# Fitting an antibody to a DUF5619 domain

A surface that mixes exposed hydrophobic side chains with charged ones poses a double problem: a binder must cover the greasy parts while offering partners to the polar groups it takes out of water. The site considered here, on a DUF5619 domain-containing protein from Archaeoglobales, is such a surface, with methionine, leucine and aromatic residues alongside arginines and glutamates.

Target sequence: MEVEVKIKDYEIDFEKATSLANSIASNFGEAMLLSWCDYKRGVRNPDVECCGENSWEIYAKNRGGNLKIKINEDYAFMFRIQ

Starting antibody Fv: VH: QVQLQQSGAELVKPGASVKLSCKASGYTFTLYDMYWVKQRPGQGLEWIGEIFVFNGITNFNEKFKSKATLTVDKSSSTAYMQLSSLTSEDSAVYYCTRGVWSAYWGQGTLVTVSA VL: DIQMTQSPASLSVSVGETVTITCRASENLDYFIAWYQQKQGKSPQLLVYAANRLADGVPSRFSGSGSGTQYSLKINSLQSEDFGSYYCQHISYDSITFGGGTKLEIK

Predicted starting complex, target first:
């Protein structure tokens, strides 16, 4: 499942994007934030390579990640919903 | 600089409890989960469990479910692990780490359980 | 319940030699395996993740390989700083499992 959020005329920062992503995810069940990528800063969790749909996303899918939330082109979050 | 600073060595008696701390700095604490790992002297690594810092959800190795309790204090950016009903088998070094595949590990806390 | 067998348990070798450490599992690991190095008295350090990807700053003499139930860490042209202990790690839905370790010593 993937949710894409487009925010116009407001520059959301990563802290606020994380809070928004968690709020959206909580509507689907108990949400565990497994991994994420901040494409603007090139920062991610797990912290093993720069932003791409690779190690951070592979990690989350292996841990049962079943919800991806994208905010603009800037941030992506992987959750396991239970 | 990302740092995980663990509390000092503990000498405790069998049957007691101990609470170990792991203070995080240099990053946004709520964005990462925290993992705990046990290593007995001269032995390998064992995963104890994890805490998803944002909402406090925990996941444990079944072996440690009744032994360990994981908590966080977001205001001090500190993760805690309480070990209960200590036995000699709990004598080990305990590490915190910022998730799996992480470059960031605490320095370890030695716990010695001695009658 | 995934069981991980790491071999050898210890190995005595000389600088310049090539070393292979193997991790076998009771189930298909599907490339969700990592390798860590631990020097005596120090915290573990990530070497390889996702079976065959080097962590940042890890020398190219280290490589990971394998598939299915068997994965290996190879160290070409061993250097004096490579002595220590090595652990494989598997990550699954609800569990994280380490191999029993391999102690790499100077001959």
């Amino acid at each position: 499942m993937e949710v894409e959020v487009k925010i116009k005329d407001y520059e959301i920062d990563f802290e606020k994007a994380t809070s928004l992503a968690n709020s959206i995810a909580s509507n689907f069940g108990e949400a565990m934030l497994l991994s994420w990528c901040d494409y603007k800063r090139g920062v991610r969790n797990p912290d093993v390579e720069c932003c791409g749909e690779n190690s951070w996303e592979i990690y989350a899918k292996n841990r049962g990640g079943n919800l991806k939330i994208k905010i603009n082109e800037d941030y992506a979050f992987m959750f396991r919903i239970q | 600089q990302v740092q995980l600073q663990q509390s000092g060595a503990e000498l405790v008696k069998p049957g007691a409890s101990v609470k170990l701390s792991c203070k995080a700095s240099g990053y946004t604490f709520t964005l990462y989960d925290m993992y705990w790992v046990k290593q007995r002297p001269g032995q390998g690594l064992e995963w104890i469990g994890e805490i998803f810092v944002f909402n406090g959800i925990t996941n444990f190795n079944e072996k440690f479910k009744s032994k360990a309790t994981l908590t966080v204090d977001k205001s001090s950016s500190t993760a805690y692990m309480q070990l209960s009903s200590l036995t000699s088998e709990d004598s080990a070094v305990y590490y915190c780490t910022r998730g799996v595949w992480s470059a960031y590990w605490g320095q370890g806390t030695l716990v010695t359980v001695s009658a | 319940d995934i069981q991980m067998t790491q071999s050898p348990a210890s190995l005595s070798v000389s600088v310049g030699e090539t070393v292979t450490i193997t991790c076998r599992a009771s189930e298909n690991l599907d490339y969700f395996i990592a390798w860590y190095q631990q020097k005596q008295g120090k915290s573990p350090q990530l070497l390889v993740y996702a079976a065959n990807r080097l962590a940042d700053g890890v020398p190219s003499r280290f490589s990971g390989s394998g598939s299915g139930t068997q994965y290996s860490l190879k160290i070409n042209s061993l250097q004096s700083e490579d002595f220590g202990s090595y652990y494989c790690q598997h990550i699954s839905y609800d569990s994280i499992t380490f191999g029993g370790g391999t102690k790499l010593e100077i001959k």

All structures here are computed, and every statement about binding rests on a prediction for the interface, with nothing measured. Each trial makes substitutions in the parent, meaning the best design so far, and is compared with it. Numbering runs sequentially along each chain and follows no antibody scheme. Antibody residues are marked heavy or light, and all others belong to the target.

## The target strand facing CDR-H2 and the helix facing CDR-L3

Trial 1 combines heavy F52I with light S92D, and computed binding goes down sharply. In the parent, heavy F52 lies against the target's hydrophobic strand residues M32, L33 and L34, while the backbone of light S92 hydrogen-bonds to R63. The variant cannot be placed reliably on the target, so there are no new contacts to read. A poorly fitting branched side chain or an unwelcome negative charge could be responsible.

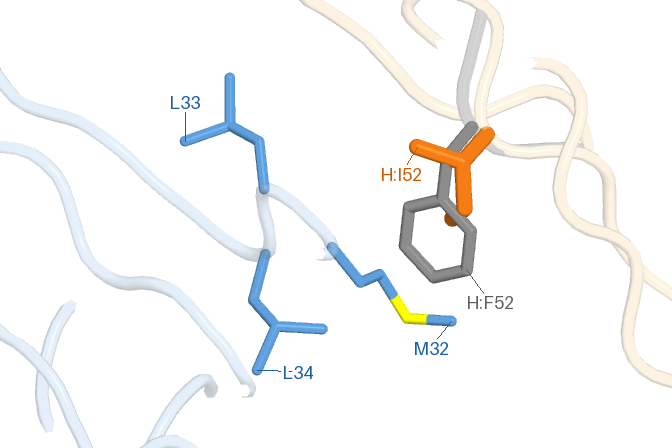
Heavy F52I is shown with target M32, L33 and L34, with the old side chain gray, the new one orange and target residues blue. Each close-up shows one of several predicted models, with close polar atoms joined by dashes; the text goes by what most predictions agree on, which may be fewer bonds.

In trial 2, heavy F54N and light F32T leave predicted affinity about the same. Heavy position 54 trades packing against N22 for a hydrogen bond to the A31 backbone. The threonine at light 32, in CDR-L1, still meets N62 but no longer reaches I58. The new polar contact may offset the lost aromatic surface, and the parent is kept.

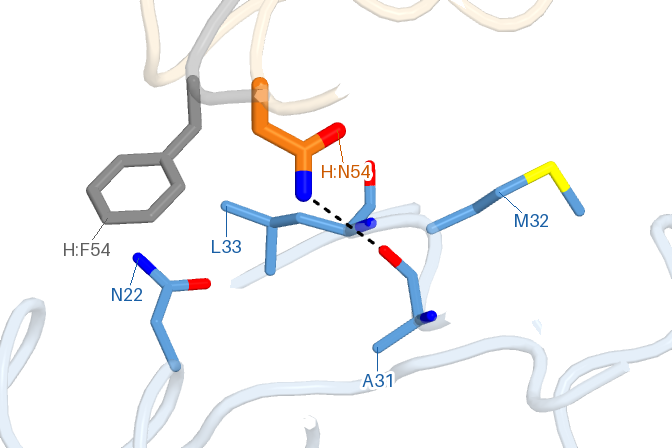
Heavy F54N is shown with target N22, A31, M32 and L33.

Trial 3, heavy F52M with heavy I57Y, is predicted to impair binding. The methionine keeps M32 and L33 but loses L34. The tyrosine stays on M32 and hydrogen-bonds to Q82, giving up the isoleucine's contact with E30. A large ring may suit this spot less well than a compact aliphatic group, although the two substitutions cannot be separated. Neither is retained.

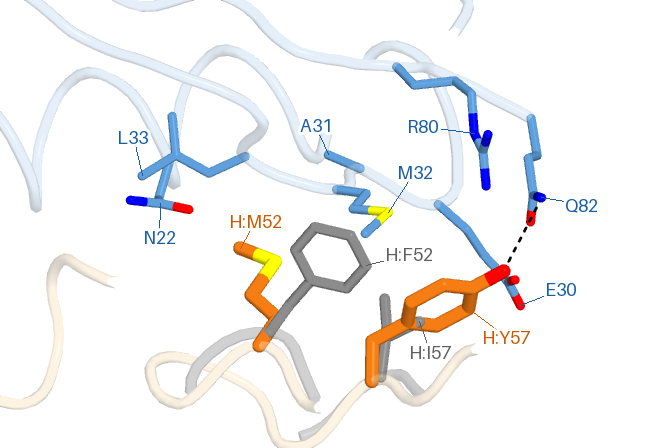
Heavy F52M and I57Y appear with target N22, E30, A31, M32, L33, R80 and Q82.

Trial 4 introduces heavy D33L, light F32L and light Y93G, and computed binding holds roughly level. Heavy D33 only grazes Y59, whereas the leucine settles against M32. Light L32 keeps N62 but loses I58. Light G93 gives up the tyrosine's packing against R63, G64 and R80, yet hydrogen-bonds through its backbone to N62 and R63. The pose shifts, and heavy R98 loses its salt bridge to D47. Gains and losses appear to cancel, and the parent stands.

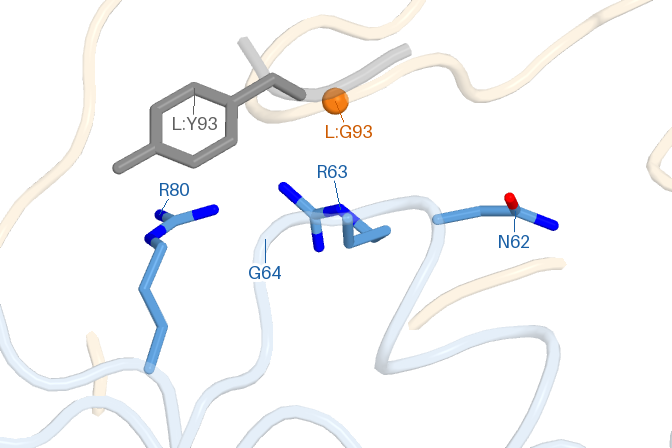
Light Y93G is shown with target N62, R63, G64 and R80.

With heavy D33V and heavy I57M in trial 5, predicted affinity falls. The valine finds no lasting partner, and the methionine merely brushes A31 where isoleucine rested on E30 and M32. Heavy L31 also loses its packing and backbone hydrogen bond with W36. As in trial 3, a longer side chain at heavy 57 leaves E30, which suggests that shape matters there as well as hydrophobicity. The starting design remains the parent.

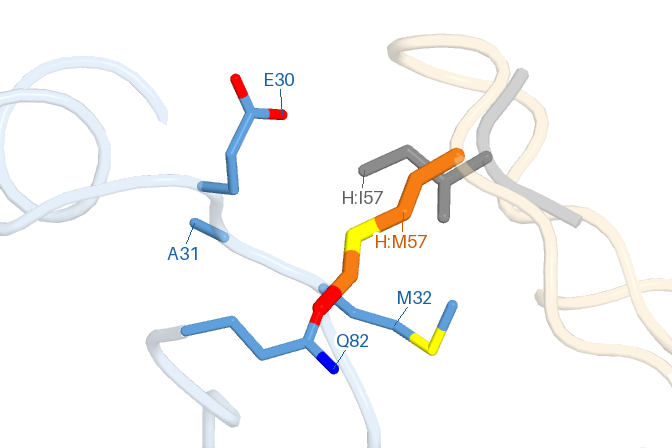
Heavy I57M is shown with target E30, A31, M32 and Q82.

Trial 6 pairs heavy F54L with light S92Y, and predicted affinity rises. The leucine keeps the contact with N22 and takes over L33 from heavy F52, a plausible match between aliphatic side chains. Light Y92 loses the serine's backbone hydrogen bond to R63 and only skims N62, while light Y93 lets go of R80. The contacts make the leucine the easier explanation, but neither change is tested alone. Both are carried forward.

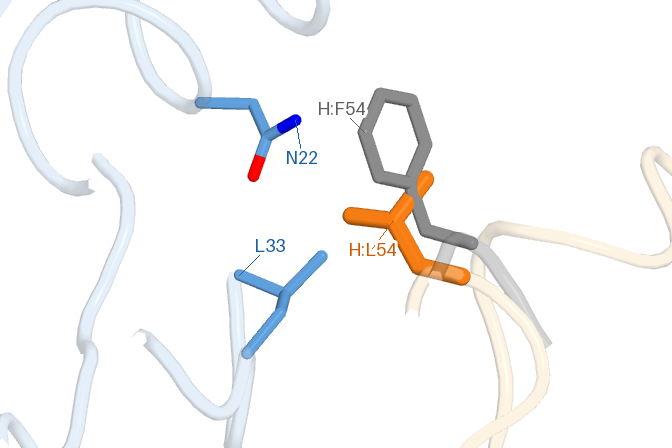
Heavy F54L appears with target N22 and L33.

Trial 7 makes heavy I57L and heavy R98K, with little change in computed binding. Leucine preserves the packing against E30 and M32 and adds A31, so this branched isomer seems an acceptable replacement. Heavy R98 hardly reaches D47 in this parent, and the lysine makes no stable contact, so there is probably little to lose. The parent is unchanged.

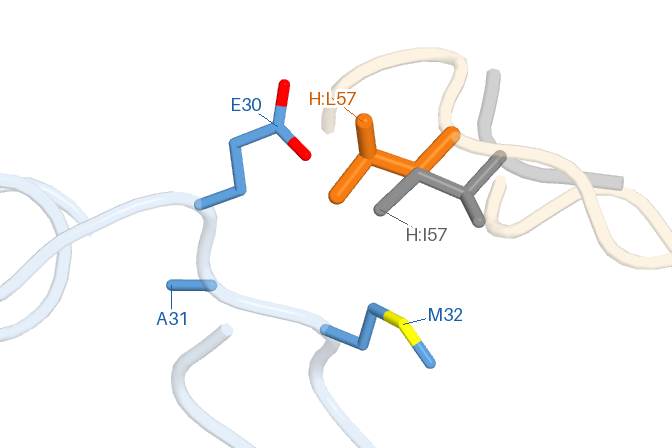
Heavy I57L is shown with target E30, A31 and M32.

In trial 8, light I91L and light Y93G are predicted to improve binding. Light I91 packs against R63 and makes a backbone hydrogen bond to N62, while its replacement only grazes Y59 and R63. The glycine sheds the ring's packing against R63 and G64 but preserves the backbone hydrogen bonds to N62 and R63.

The pose shifts, bringing heavy V100 onto P46, light Y31 onto C51 and light F32 from N62 onto Y59, while light Y49 leaves V48. Glycine's flexibility may help the antibody settle differently, although the same substitution brought no net gain among the changes of trial 4. This variant becomes the parent.

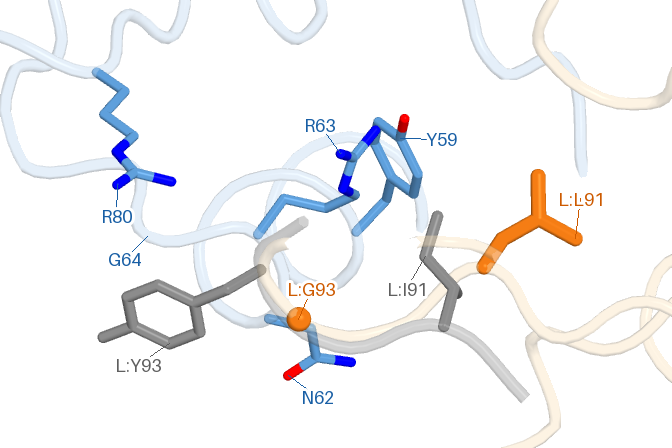
Light I91L and Y93G appear with target Y59, N62, R63, G64 and R80.

## Heavy-chain loops around target W36 and M32

Trial 9 brings heavy L31M and heavy Y35I, and predicted affinity stays about where it was. The methionine keeps the leucine's hydrophobic neighbors F14, T18 and W36, adding L33 and a backbone hydrogen bond to N45. Heavy position 35 loses its marginal contact with Y59. Elsewhere, heavy V100 leaves P46 and light I96 leaves R63, which may cancel the local gains. Neither substitution is kept.

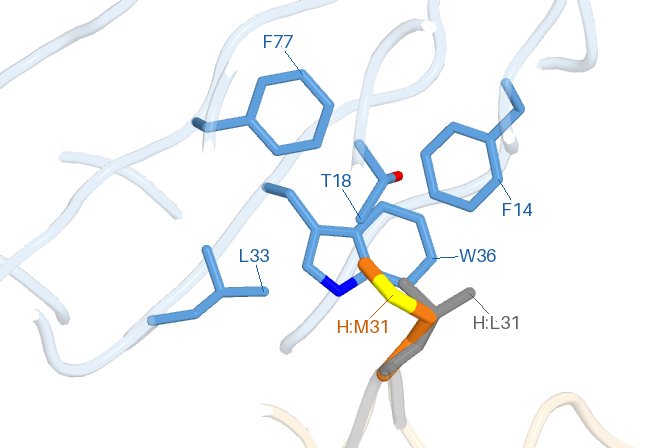
Heavy L31M is shown with target F14, T18, L33, W36 and F77.

With heavy F52S and heavy V53P in trial 10, computed binding goes up. The serine still meets M32 but loses L34, and the proline, like the valine before it, has no consistent target contact. The gains lie nearby: heavy E50 and heavy N59 close in on M32, and the backbone of heavy T58 hydrogen-bonds to Q82. A small residue beside a conformationally restricted proline may let CDR-H2 sit closer to the strand. Both enter the parent, showing that the ring at heavy 52 is dispensable in this setting.

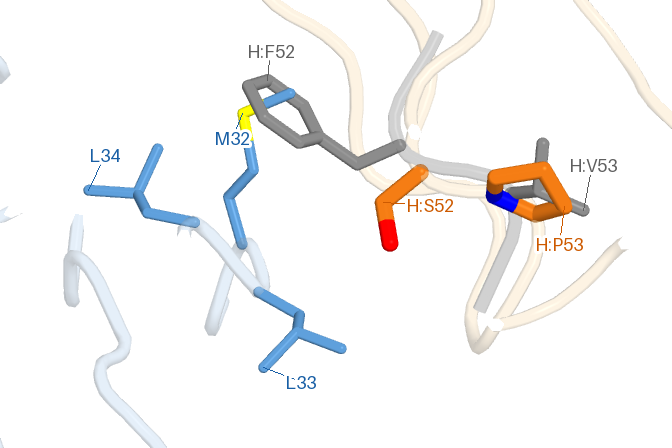
Heavy F52S and V53P appear with target M32, L33 and L34.

Trial 11 combines heavy N55E and heavy N59F, and predicted affinity falls steeply. Heavy N55 hydrogen-bonds to N22 and the A31 backbone, whereas the glutamate lies against A31 and M32 and bonds to the L33 backbone. At heavy 59, phenylalanine keeps M32 but replaces a hydrogen bond to R80 with packing. The bond from heavy T58 to Q82 also disappears. Asparagine both donates and accepts hydrogen bonds, and extra packing probably cannot repay losing that chemistry or partly burying a charge. The variant is dropped.

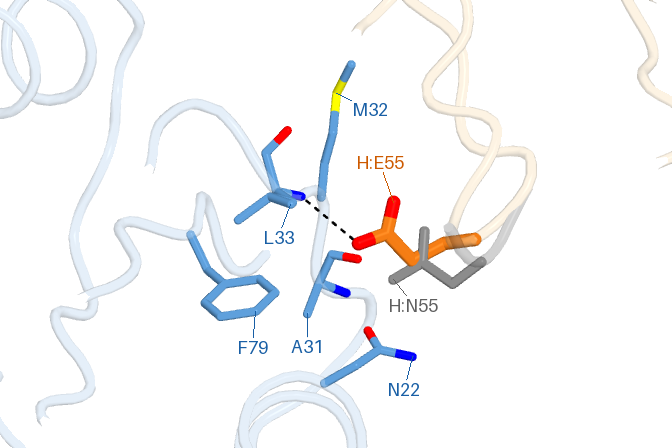
Heavy N55E is shown with target N22, A31, M32, L33 and F79.

## The target's E49 loop and the tip of CDR-H2

Trial 12, light R53N with light I96Q, is predicted to impair binding. Light R53, in CDR-L2, forms a salt bridge with E49, while the shorter, neutral asparagine only skims V48, E49 and C50. The glutamine keeps the isoleucine's contact with R63 and adds a hydrogen bond to Y59. The cost could come from the lost charge pair or from taking a polar amide out of water at light 96. The parent stays.

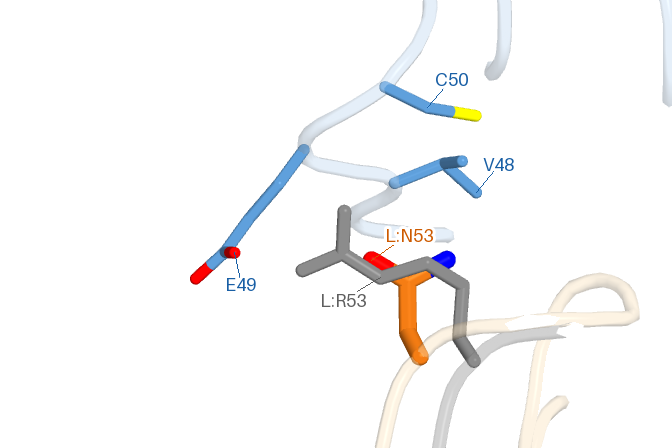
Light R53N appears with target V48, E49 and C50.

In trial 13, heavy N55P and light L91I send computed binding far down. Proline has no hydrogen-bond donor, and the bonds to N22 and A31 vanish. Its neighbor heavy L54 comes off T18 and L33, suggesting a distorted loop. The restored light I91 rests against Y59. Together with trial 11, this points to heavy N55 as important, though each trial includes another change. Neither substitution goes forward.

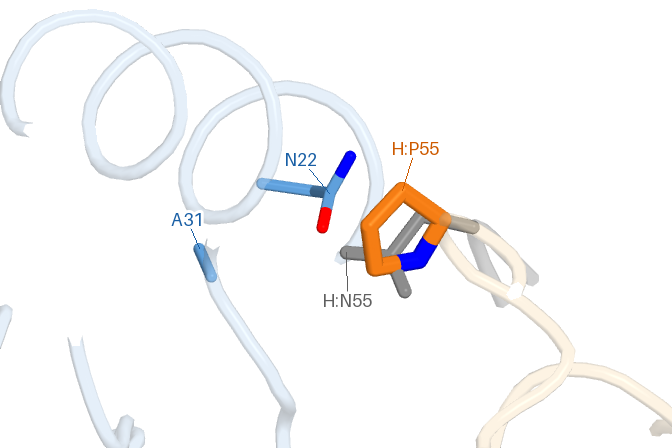
Heavy N55P is shown with target N22 and A31.

Trial 14 makes heavy I57V, heavy V100A and light R53N, and predicted affinity rises. Both heavy-chain residues shrink without losing partners: valine still covers E30, A31 and M32, and alanine, in CDR-H3, still meets P46 and Y59. Light N53 exchanges the E49 salt bridge for packing against C50, so that bridge is not essential, and suspicion for trial 12 moves toward light I96Q.

Heavy Y35 now hydrogen-bonds to Y59 and R63, and R80 switches its salt bridge from light D94 to heavy E50. Smaller side chains may make room for this polar network, but no single substitution can take the credit. All three are carried forward.

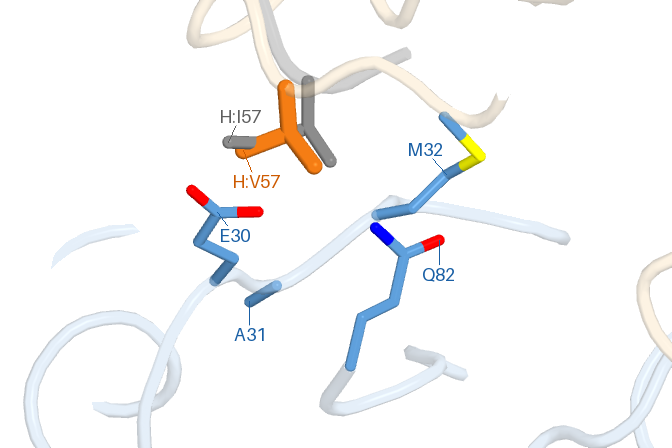
Heavy I57V appears with target E30, A31, M32 and Q82.

## Target arginines R63 and R80

Trial 15 introduces heavy E50G and light I96G, which are predicted to impair binding severely. In the parent, heavy E50 touches M32 and forms salt bridges with R63 and R80, while light I96 lies against R63. The variant yields no dependable pose. Removing both side chains plausibly leaves R63 without its countercharge or its nonpolar support, and the parent is kept.

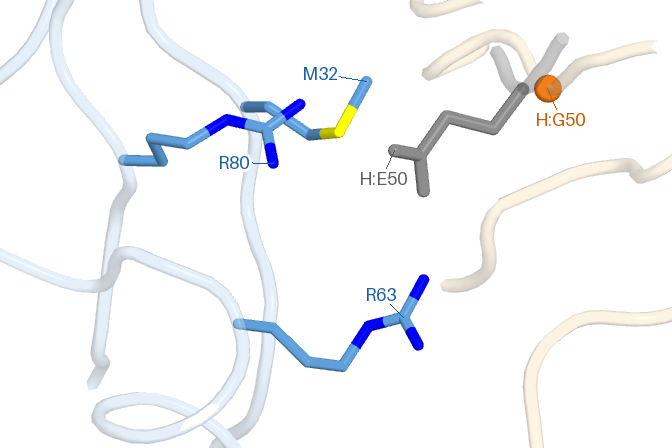
Heavy E50G is shown with target M32, R63 and R80.

With heavy E50R and light D94T in trial 16, predicted affinity falls by a wide margin. An arginine replaces the glutamate paired with R63 and R80, and threonine removes another carboxylate lying against R80. Again, no trustworthy complex emerges. Repulsion is a reasonable inference, though loss of the heavy E50 salt bridges would fit both this trial and the previous one. The variant is set aside.

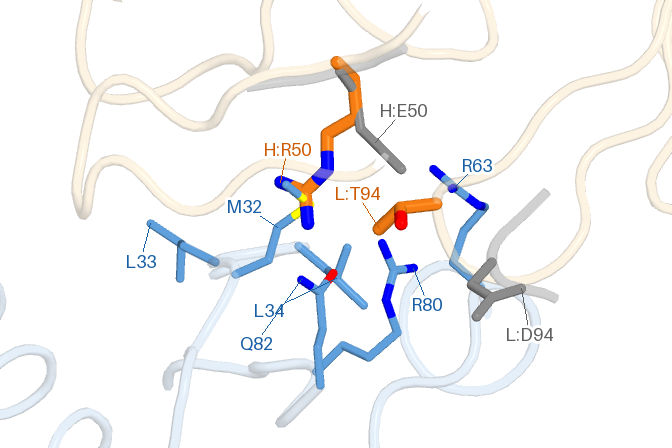
Heavy E50R and light D94T are laid onto the parent's pose, with target M32, L33, L34, R63, R80 and Q82.

## The whole interface

The best design comes from trial 14, and its computed binding is far above that of the start. It carries heavy F52S, V53P, F54L, I57V and V100A, together with light R53N, I91L, S92Y and Y93G.

Final antibody Fv: VH: QVQLQQSGAELVKPGASVKLSCKASGYTFTLYDMYWVKQRPGQGLEWIGEISPLNGVTNFNEKFKSKATLTVDKSSSTAYMQLSSLTSEDSAVYYCTRGAWSAYWGQGTLVTVSA VL: DIQMTQSPASLSVSVGETVTITCRASENLDYFIAWYQQKQGKSPQLLVYAANNLADGVPSRFSGSGSGTQYSLKINSLQSEDFGSYYCQHLYGDSITFGGGTKLEIK

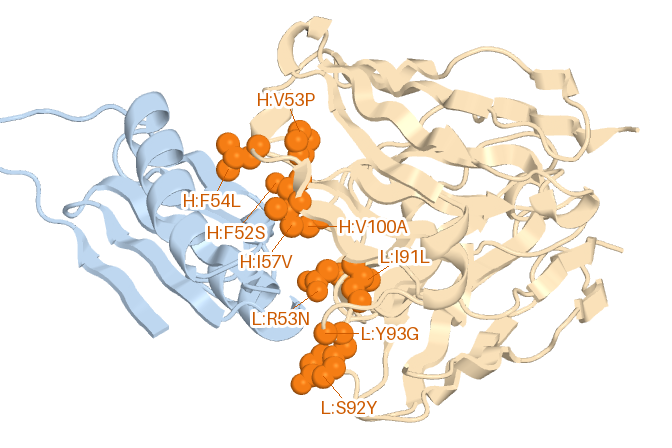
The final complex shows the target in pale blue and the antibody in pale orange, with side chains that differ from the start as orange spheres.

Because substitutions always came in groups, the preferences at single positions are inferences. The predictions favor an acidic side chain at heavy 50, facing R63 and R80, supported by hydrogen bonds from heavy Y35 and a nonpolar residue at light 96. Along the target strand, they favor asparagine at heavy 55, leucine at heavy 54, a compact branched residue at heavy 57, and the serine-proline pair at heavy 52 and 53.

The patch around F14 and W36 accepts leucine or methionine at heavy 31, while aromatic heavy W101 and light F32 cover Y59 beside a small residue at heavy 100. CDR-L3 hydrogen-bonds to N62 and R63 through its backbone, so glycine suffices at light 93.

The predictions argue against removing or reversing the charge at heavy 50, placing glutamate or proline at heavy 55, and lengthening heavy 57 to methionine or tyrosine. Overall, they favor modest side chains that preserve the polar pairings over bulk added for extra contact.